The target was the bacterial killer suppression protein, with this sequence: MEVLFATRKLQRRLNSMAELRKAYGDPMARKIALRLQQMSAARHLGDLRNLPGRWHELTGDLQDCLACDLAGPYRLIFRPTEESPPRSAGGGLDWSAVDSVTVTDIDDYH

The starting antibody Fv, its heavy chain (HC) and light chain (LC) each numbered sequentially, was: VH: QVQLVESGGGVVQPGRSLRLSCAASGFTFSKSFMHWVRQAPGKGLEWVAVISRRSGYTRYADSVRGRFTISRDNSKNTLFLQVTSLRAEDTAVYYCAKSLKGYEGGFGYWGQGTPVTVSS VL: DIQMTQSPSTLSASVGDRVTITCRASQSVSNLLAWYQQKPGKAPKLLIYKASNLQSGVPSRFSGSGSGTEFTLTISSLQPDDFATYYCQQSKRYSTFGQGTKVDIK

Predicted structure:
């Protein structure tokens, strides 16, 4: 599926393995590249739900975002590119209806 | 101690614009999600907008989407709200707020607010 | 949009009373609910987050309960400092506040 980046800085850092290693170090760079490749290869979010990486929806301040695991406590944070993506009957995101995502941040939880 | 101070409010005519500011201190501003919340005179609280730590995520209430823009300058520890095409119903005290950690949505710290009056 | 409805809109109470304020959501918000106290001319003050967690510095006479669509703020023994307006807030989908409950001196 389509993978976009929320900022020019994030796009530059995540667009090459050299920039990834420079910004995050080797273990993180490999995990980020793996997650981006999983996203690119998927037809839609539904293909990611059961893959390794604990792909899940966020709540609160990041309510329209999703996350997956990187190295250590870090996560790749992304959202559906569409502002009002389709919802399932239970009110959650319809994962099979999302075929474009925008990466918003790489962050850790405290 | 956490401190948030809003400024930039005033009396303006409908259709005009203002830029609201929130000066932050006493915490690592660049690691915090920031919000704007408003309260019309004699009315309840209305959430307006959120911005993530590095501005990669922004969201707006339906009542202001397309007219208001939230932004931040982490080098100056400052949050902004550009308010355009102002209407009488935008008359309110505007607060900036800091959420608790862990993306839980509770607003643990608030500024004292800056008043905006939109009148003809 | 998740609507939040508080009841009652106003109540009169005496010092020492047990006060209960209810907040209902139009759809489930899980435990993503906060309670605030606001006095005239002041910013709101966070009391409770995640439905039942007491914010640091808030007196233990305040408590929160509930999940899903129905939540309660309780003041076990009302004090003079507690006469204020109280708001609930959901953060499951964007953020929505209840209309407020004013607690007045009887």
């Amino acid at each position: 599926m389509e993978v976009l980046f929320a900022t020019r800085k994030l796009q530059r850092r995540l667009n090459s393995m050299a920039e990834l290693r420079k910004a995050y170090g080797d273990p993180m760079a490999r995990k980020i590249a793996l997650r981006l490749q999983q996203m690119s290869a998927a037809r839609h979010l539904g293909d990611l739900r059961n893959l390794p990486g604990r792909w899940h929806e966020l709540t609160g301040d990041l309510q329209d975002c999703l996350a997956c695991d990187l190295a250590g406590p870090y996560r790749l944070i992304f959202r559906p590119t569409e502002e009002s993506p389709p919802r399932s009957a239970g009110g959650g995101l319809d994962w099979s209806a999302v075929d474009s995502v925008t990466v918003t941040d790489i962050d850790d939880y405290h | 101690q956490v401190q948030l101070v809003e400024s930039g409010g005033g009396v303006v005519q409908p259709g005009r614009s203002l830029r609201l500011s929130c000066a932050a201190s006493g915490f690592t501003f660049s690691k915090s999600f920031m919000h704007w919340v408003r309260q019309a005179p004699g009315k309840g609280l209305e959430w307006v907008a959120v911005i993530s730590r590095r501005s990669g995520y922004t969201r707006y209430a339906d009542s202001v989407r397309g007219r208001f823009t939230i932004s931040r300058d982490n080098s100056k520890n400052t949050l902004f709200l550009q308010v355009t095409s102002l209407r009488a119903e935008d008359t309110a005290v505007y607060y900036c707020a800091k959420s608790l950690k862990g993306y839980e949505g509770g607003f643990g710290y608030w500024g004292q607010g800056t008043p905006v009056t939109v009148s003809s | 949009d998740i609507q939040m409805t508080q009841s009652p809109s106003t109540l009169s109470a005496s010092v020492g009373d047990r006060v209960t304020i209810t907040c209902r959501a139009s759809q489930s918000v899980s435990n993503l609910l906060a309670w605030y106290q606001q006095k005239p001319g002041k910013a709101p003050k966070l009391l409770i987050y995640k439905a039942s967690n007491l914010q640091s510095g808030v007196p233990s006479r305040f408590s929160g309960s509930g999940s899903g669509t129905e939540f309660t703020l309780t003041i076990s023994s009302l004090q003079p400092d507690d006469f204020a307006t109280y708001y609930c807030q959901q953060s499951k989908r964007y953020s929505t506040f209840g209309q407020g409950t004013k607690v007045d001196i009887k």

All structures and binding outcomes here were predicted by a computer model, not measured.

The first candidate changed Y to L at HC position 103, in CDR-H3, and was predicted to bind worse than the starting design. The tyrosine had rested against target L62 and Y109 and shared a backbone hydrogen bond with target D61. With leucine the model found no reliable binding arrangement, which suggested that an aliphatic side chain could not simply stand in for the ring.

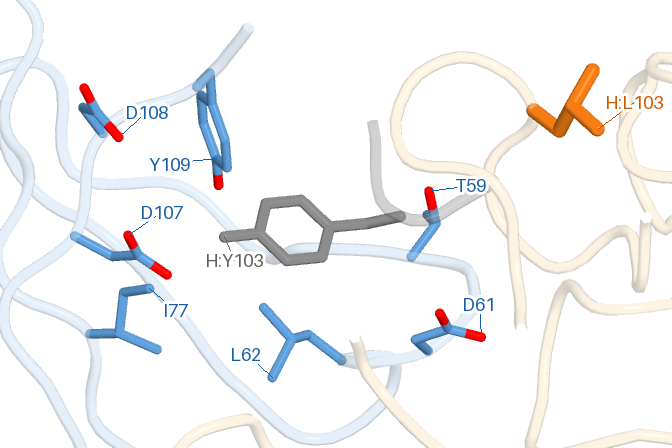
HC Y to L at position 103, overlaid on the earlier pose, with the old side chain gray, the new one orange and target residues, including D61, L62 and Y109, blue. In every panel, a dashed line is a polar contact in that particular model; a bond that most other predictions lack is treated as absent in the text.

Changing R to D at HC position 59, in CDR-H2, lowered the ranking. The arginine had formed a salt bridge with target D64, despite lying near the positive target R79. The mutant could not be placed with confidence, plausibly because an attraction to D64 had become a repulsion.

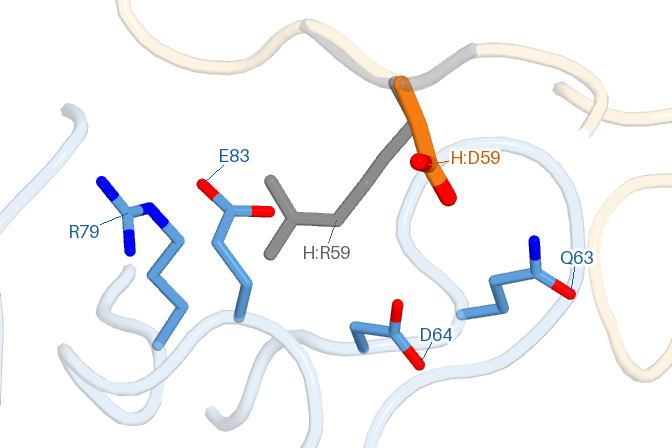
HC R to D at position 59, overlaid on the earlier pose near target D64 and R79.

The next candidate combined three HC mutations: T to D at position 28, R to K at position 54 and G to A at position 108. By the model, it was less likely to bind. Of the original residues, only HC R54 in CDR-H2 had made a steady contact, a salt bridge to target D105. The new complex was uncertain, and no single mutation could be blamed.

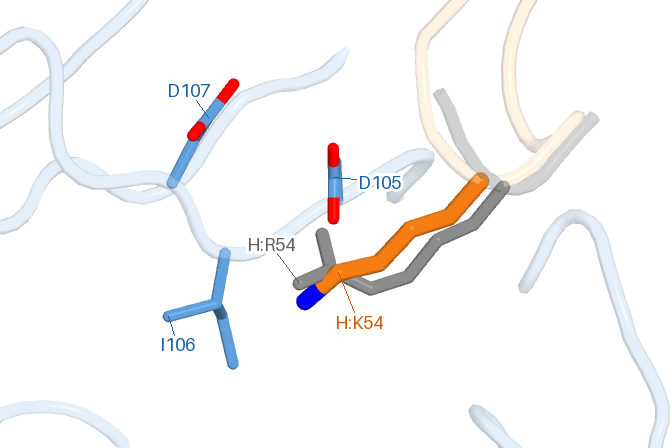
HC R to K at position 54, beside target D105, I106 and D107.

A mutation of Y to S at LC position 94, in CDR-L3, ranked higher and became the current lead. The tyrosine had lain against target Q63 and hydrogen-bonded to it through its own backbone. Serine kept that bond and added one from its side chain. HC Y57 and HC R59 also gained contacts with Q63, although HC R53 stopped packing against target D107. Removing the ring may have let both chains settle around the glutamine.

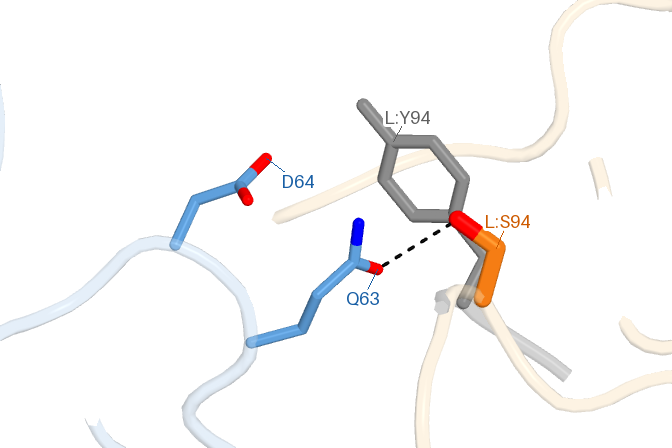
LC Y to S at position 94, beside target Q63 and D64.

On this new lead, Y to F at HC position 57, in CDR-H2, was predicted to bind worse. The tyrosine had touched target L62, C65, R79 and T104 and hydrogen-bonded to the backbone of target Q63. Phenylalanine gave no dependable structure, but as it lacks only the hydroxyl, that group appeared to matter.

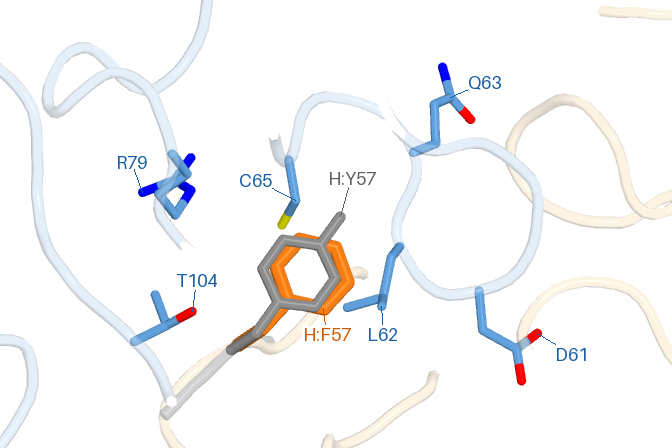
HC Y to F at position 57, among target L62, Q63, C65 and R79.

The candidate with K to P at LC position 92, in CDR-L3, ranked lower. The lysine had leaned on target T59, and the mutant's placement was unresolved. Proline may have both removed that contact and bent the loop beside LC S91, whose backbone bonded to target G60.

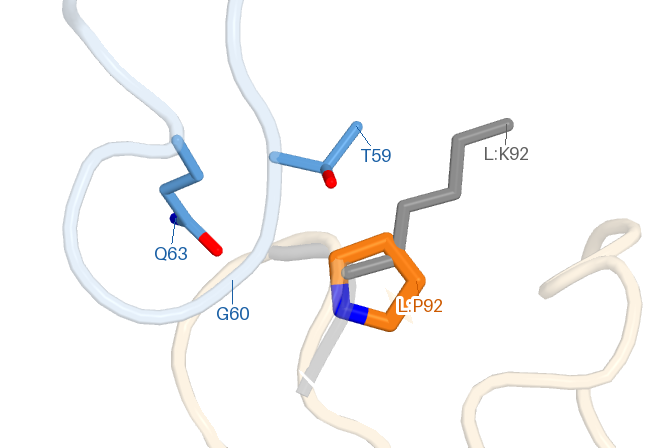
LC K to P at position 92, near target T59, G60 and Q63.

Mutating F to K at HC position 33, in CDR-H1, made binding far less likely, by the model. The phenylalanine had packed against target D61 and L62, whereas lysine yielded no trustworthy pose. A positive charge might seem a good partner for D61, but the site apparently preferred a flat ring to a flexible, charged chain.

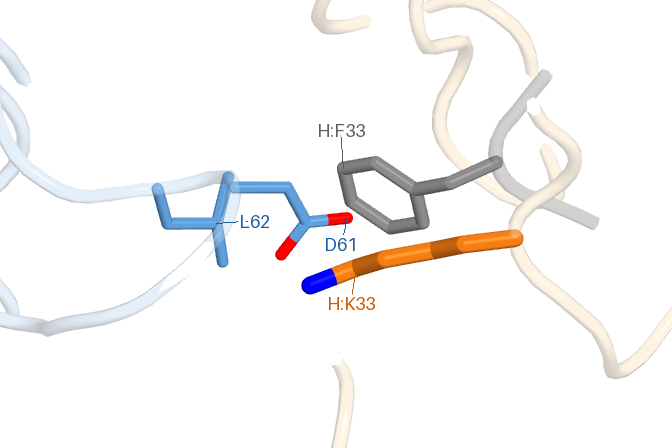
HC F to K at position 33, beside target D61 and L62.

With R to N at HC position 54, the antibody was predicted to bind better, and this candidate became the current lead. The arginine had held a salt bridge to target D105 and a hydrogen bond to the backbone of target I106. Asparagine instead bonded to the backbone of target T104, while neighbouring HC R53 took over both former contacts and packed against target D107 again. One arginine with a short polar neighbour seemed to serve this acidic strand better than two adjacent arginines.

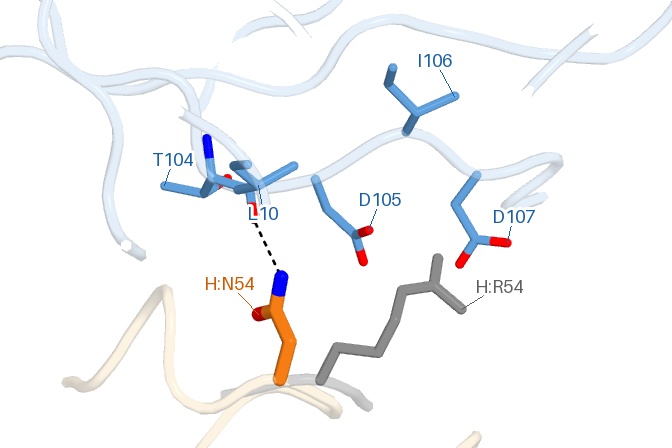
HC R to N at position 54, along target T104, D105, I106 and D107.

A reversion of S to Y at LC position 94 ranked far lower than the current lead. Here the serine had bonded to target Q63 only through its backbone, yet restoring tyrosine left the model unsure of the complex. This suggested that serine's advantage lay more in the absence of the bulky ring than in its own hydroxyl.

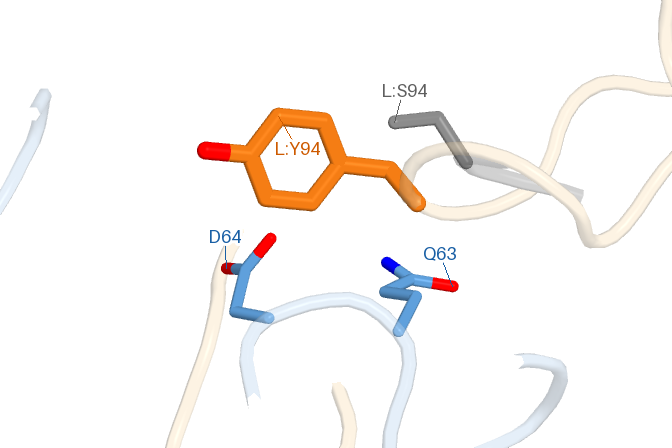
LC S to Y at position 94, beside target Q63 and D64.

Another candidate carried H to Y at HC position 35, in CDR-H1, with G to K at position 102 and Y to Q at position 103, in CDR-H3. It was predicted to bind worse. HC Y35 kept the histidine's hydrogen bond to target D61, and HC K102, where glycine had made little contact, gained a salt bridge to target D107 and a bond to the backbone of target D108. However, HC Q103 touched target L62 in place of Y109 and H110, and HC S99 lost its hydrogen bond to D61. The losses may have outweighed the gains, though the mutations' effects could not be separated.

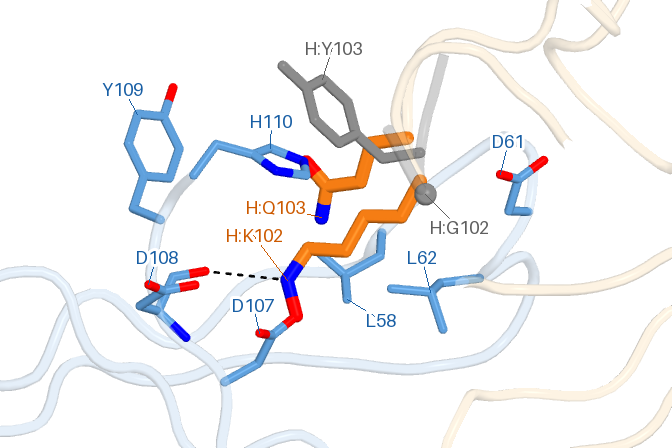
HC Y to Q at position 103 and G to K at position 102, near target L62, D107, Y109 and H110.

Tried again on the current lead, Y to F at HC position 57 ranked lower. Phenylalanine packed against target L62 and C65 but lacked the tyrosine's contact with target R79 and its hydrogen bond to the target Q63 backbone. This again pointed to a need for a polar group on the ring.

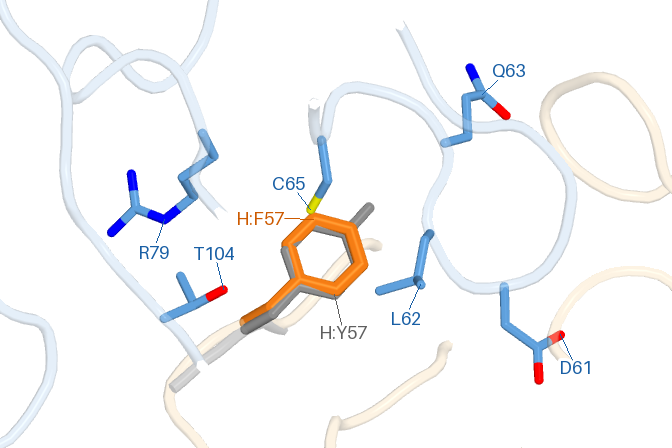
HC Y to F at position 57, with target L62, Q63, C65 and R79.

The model judged binding less likely after K to F at HC position 101, in CDR-H3. The lysine had only grazed target H110, and phenylalanine found no steady partner. The antibody adopted a different pose, which these sparse contacts did not explain.

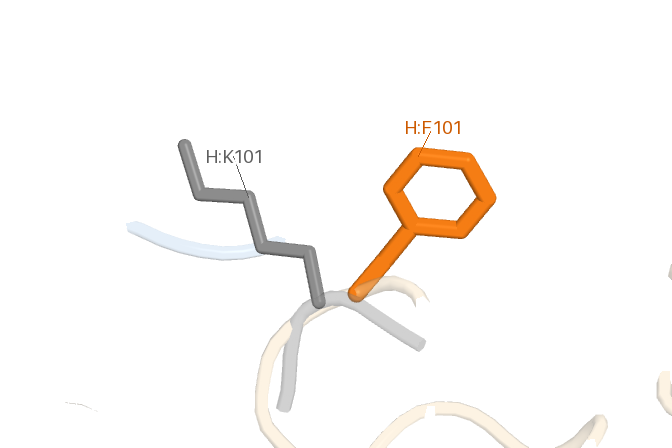
HC K to F at position 101, with the old binder overlaid on the new pose and no target residue near enough to draw.

Three HC mutations together, G to D at position 56, Y to H at position 57 and Y to S at position 103, left the ranking about the same and were not kept. HC D56, in CDR-H2, turned glycine's faint contacts into packing against target A6 and a salt bridge with target R79. HC H57 retained only the R79 contact, HC S103 lost hold of target Y109 and H110, and HC R53 gave up its bond to target I106 and its packing on D107. The new charge pair may have offset these losses.

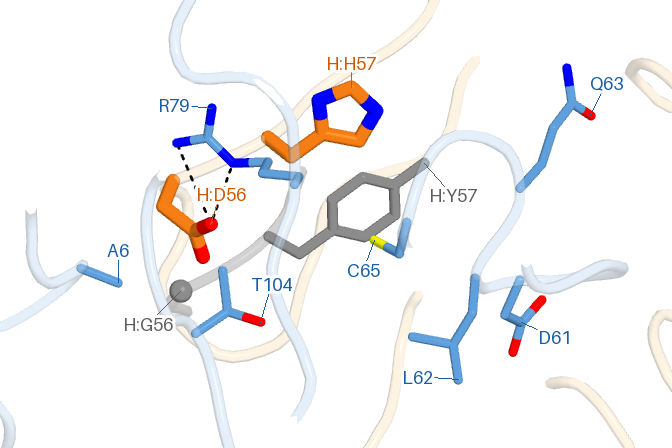
HC Y to H at position 57 and G to D at position 56, near target A6, Q63 and R79.

A candidate bearing Y to S at HC position 57 was predicted to bind worse. Serine kept none of the tyrosine's contacts with target Q63, C65 and R79, probably because its hydroxyl could not reach as far. A new hydrogen bond from HC R59 to the target D61 backbone evidently did not compensate.

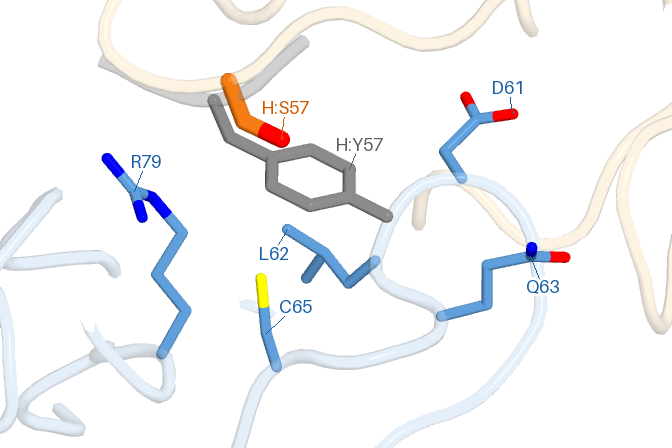
HC Y to S at position 57, near target Q63, C65 and R79.

Combining F to H at HC position 33 with N to S at LC position 53 and S to P at LC position 95 produced a far higher ranking, and this candidate became the current lead. Histidine packed against target D61 and L62 as phenylalanine had, while neither LC position, in CDR-L2 and CDR-L3 respectively, made steady contact before or after. Elsewhere, HC N54 gained a hydrogen bond to target D105, and HC Y57 gained packing against target D64 but lost its bond to the target Q63 backbone. A polar ring may have suited D61, or proline may have stiffened CDR-L3, but no mutation was tested alone and the contacts did not explain so large a gain.

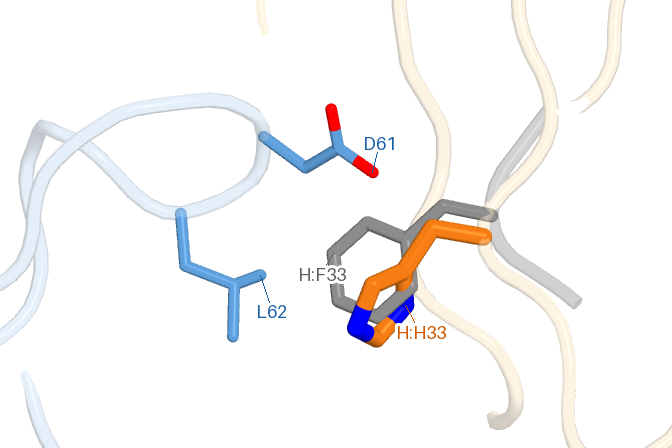
HC F to H at position 33, beside target D61 and L62.

Predicted binding was essentially unchanged by S to K at LC position 94, so the current lead stood. Serine by now only brushed target Q63, and lysine bonded to it through its own backbone. The position thus seemed to tolerate a long, flexible side chain, although it had disfavoured tyrosine's rigid ring.

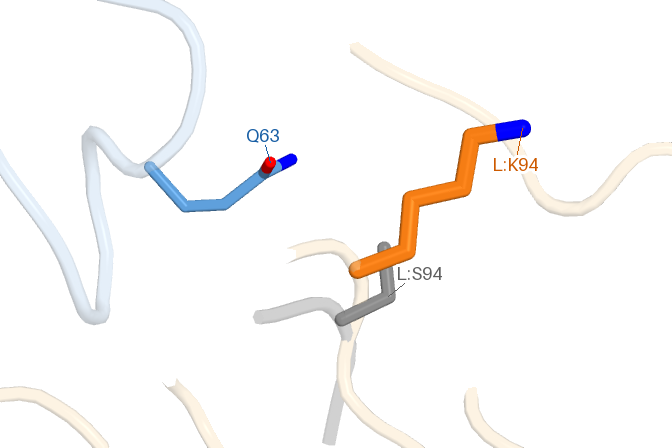
LC S to K at position 94, beside target Q63.

The best design overall carried HC H33 and N54 with LC S53, S94 and P95. It ranked far higher than the start, with a confidently predicted interface, and its sequence was: VH: QVQLVESGGGVVQPGRSLRLSCAASGFTFSKSHMHWVRQAPGKGLEWVAVISRNSGYTRYADSVRGRFTISRDNSKNTLFLQVTSLRAEDTAVYYCAKSLKGYEGGFGYWGQGTPVTVSS VL: DIQMTQSPSTLSASVGDRVTITCRASQSVSNLLAWYQQKPGKAPKLLIYKASSLQSGVPSRFSGSGSGTEFTLTISSLQPDDFATYYCQQSKRSPTFGQGTKVDIK

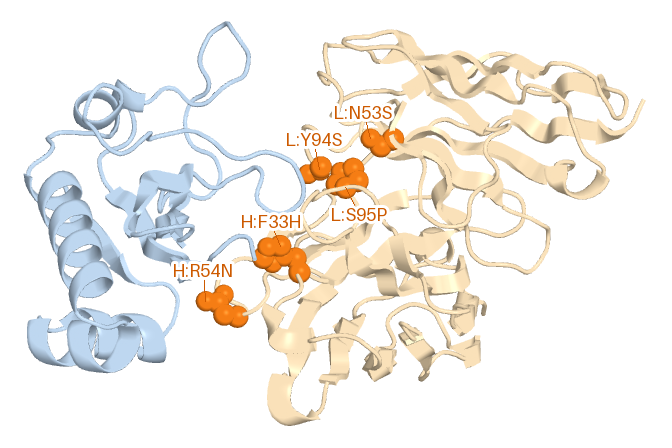
The whole final complex, with the target pale blue, the binder pale orange and the side chains that differ from the start as orange spheres.

Taken together, the predictions favoured a binder that gripped two acidic parts of the target. At the loop from T59 to C65, they favoured a ring at HC position 33 against target D61 and L62, with hydrogen bonds to D61 from HC H35 and S99. Tyrosine at HC position 57 offered both reach and a polar tip, finally bonding to target D64, while HC R59 bonded to the backbone of target G60 and D61. LC L32 and the LC S91 backbone held target T59 and G60. At the strand from T104 to D107, the preferred pairing was HC R53, bridging target D105 and D107, beside a short, neutral HC N54. Framework residue HC R65 added a salt bridge to target E83.

The predictions argued against lysine at HC position 33, phenylalanine or serine at 57, aspartate at 59, phenylalanine at 101 and leucine at 103, and against proline at LC position 92 and tyrosine at 94. They favoured keeping HC H33, LC S53 and LC P95 as a set, since their benefit was seen only together.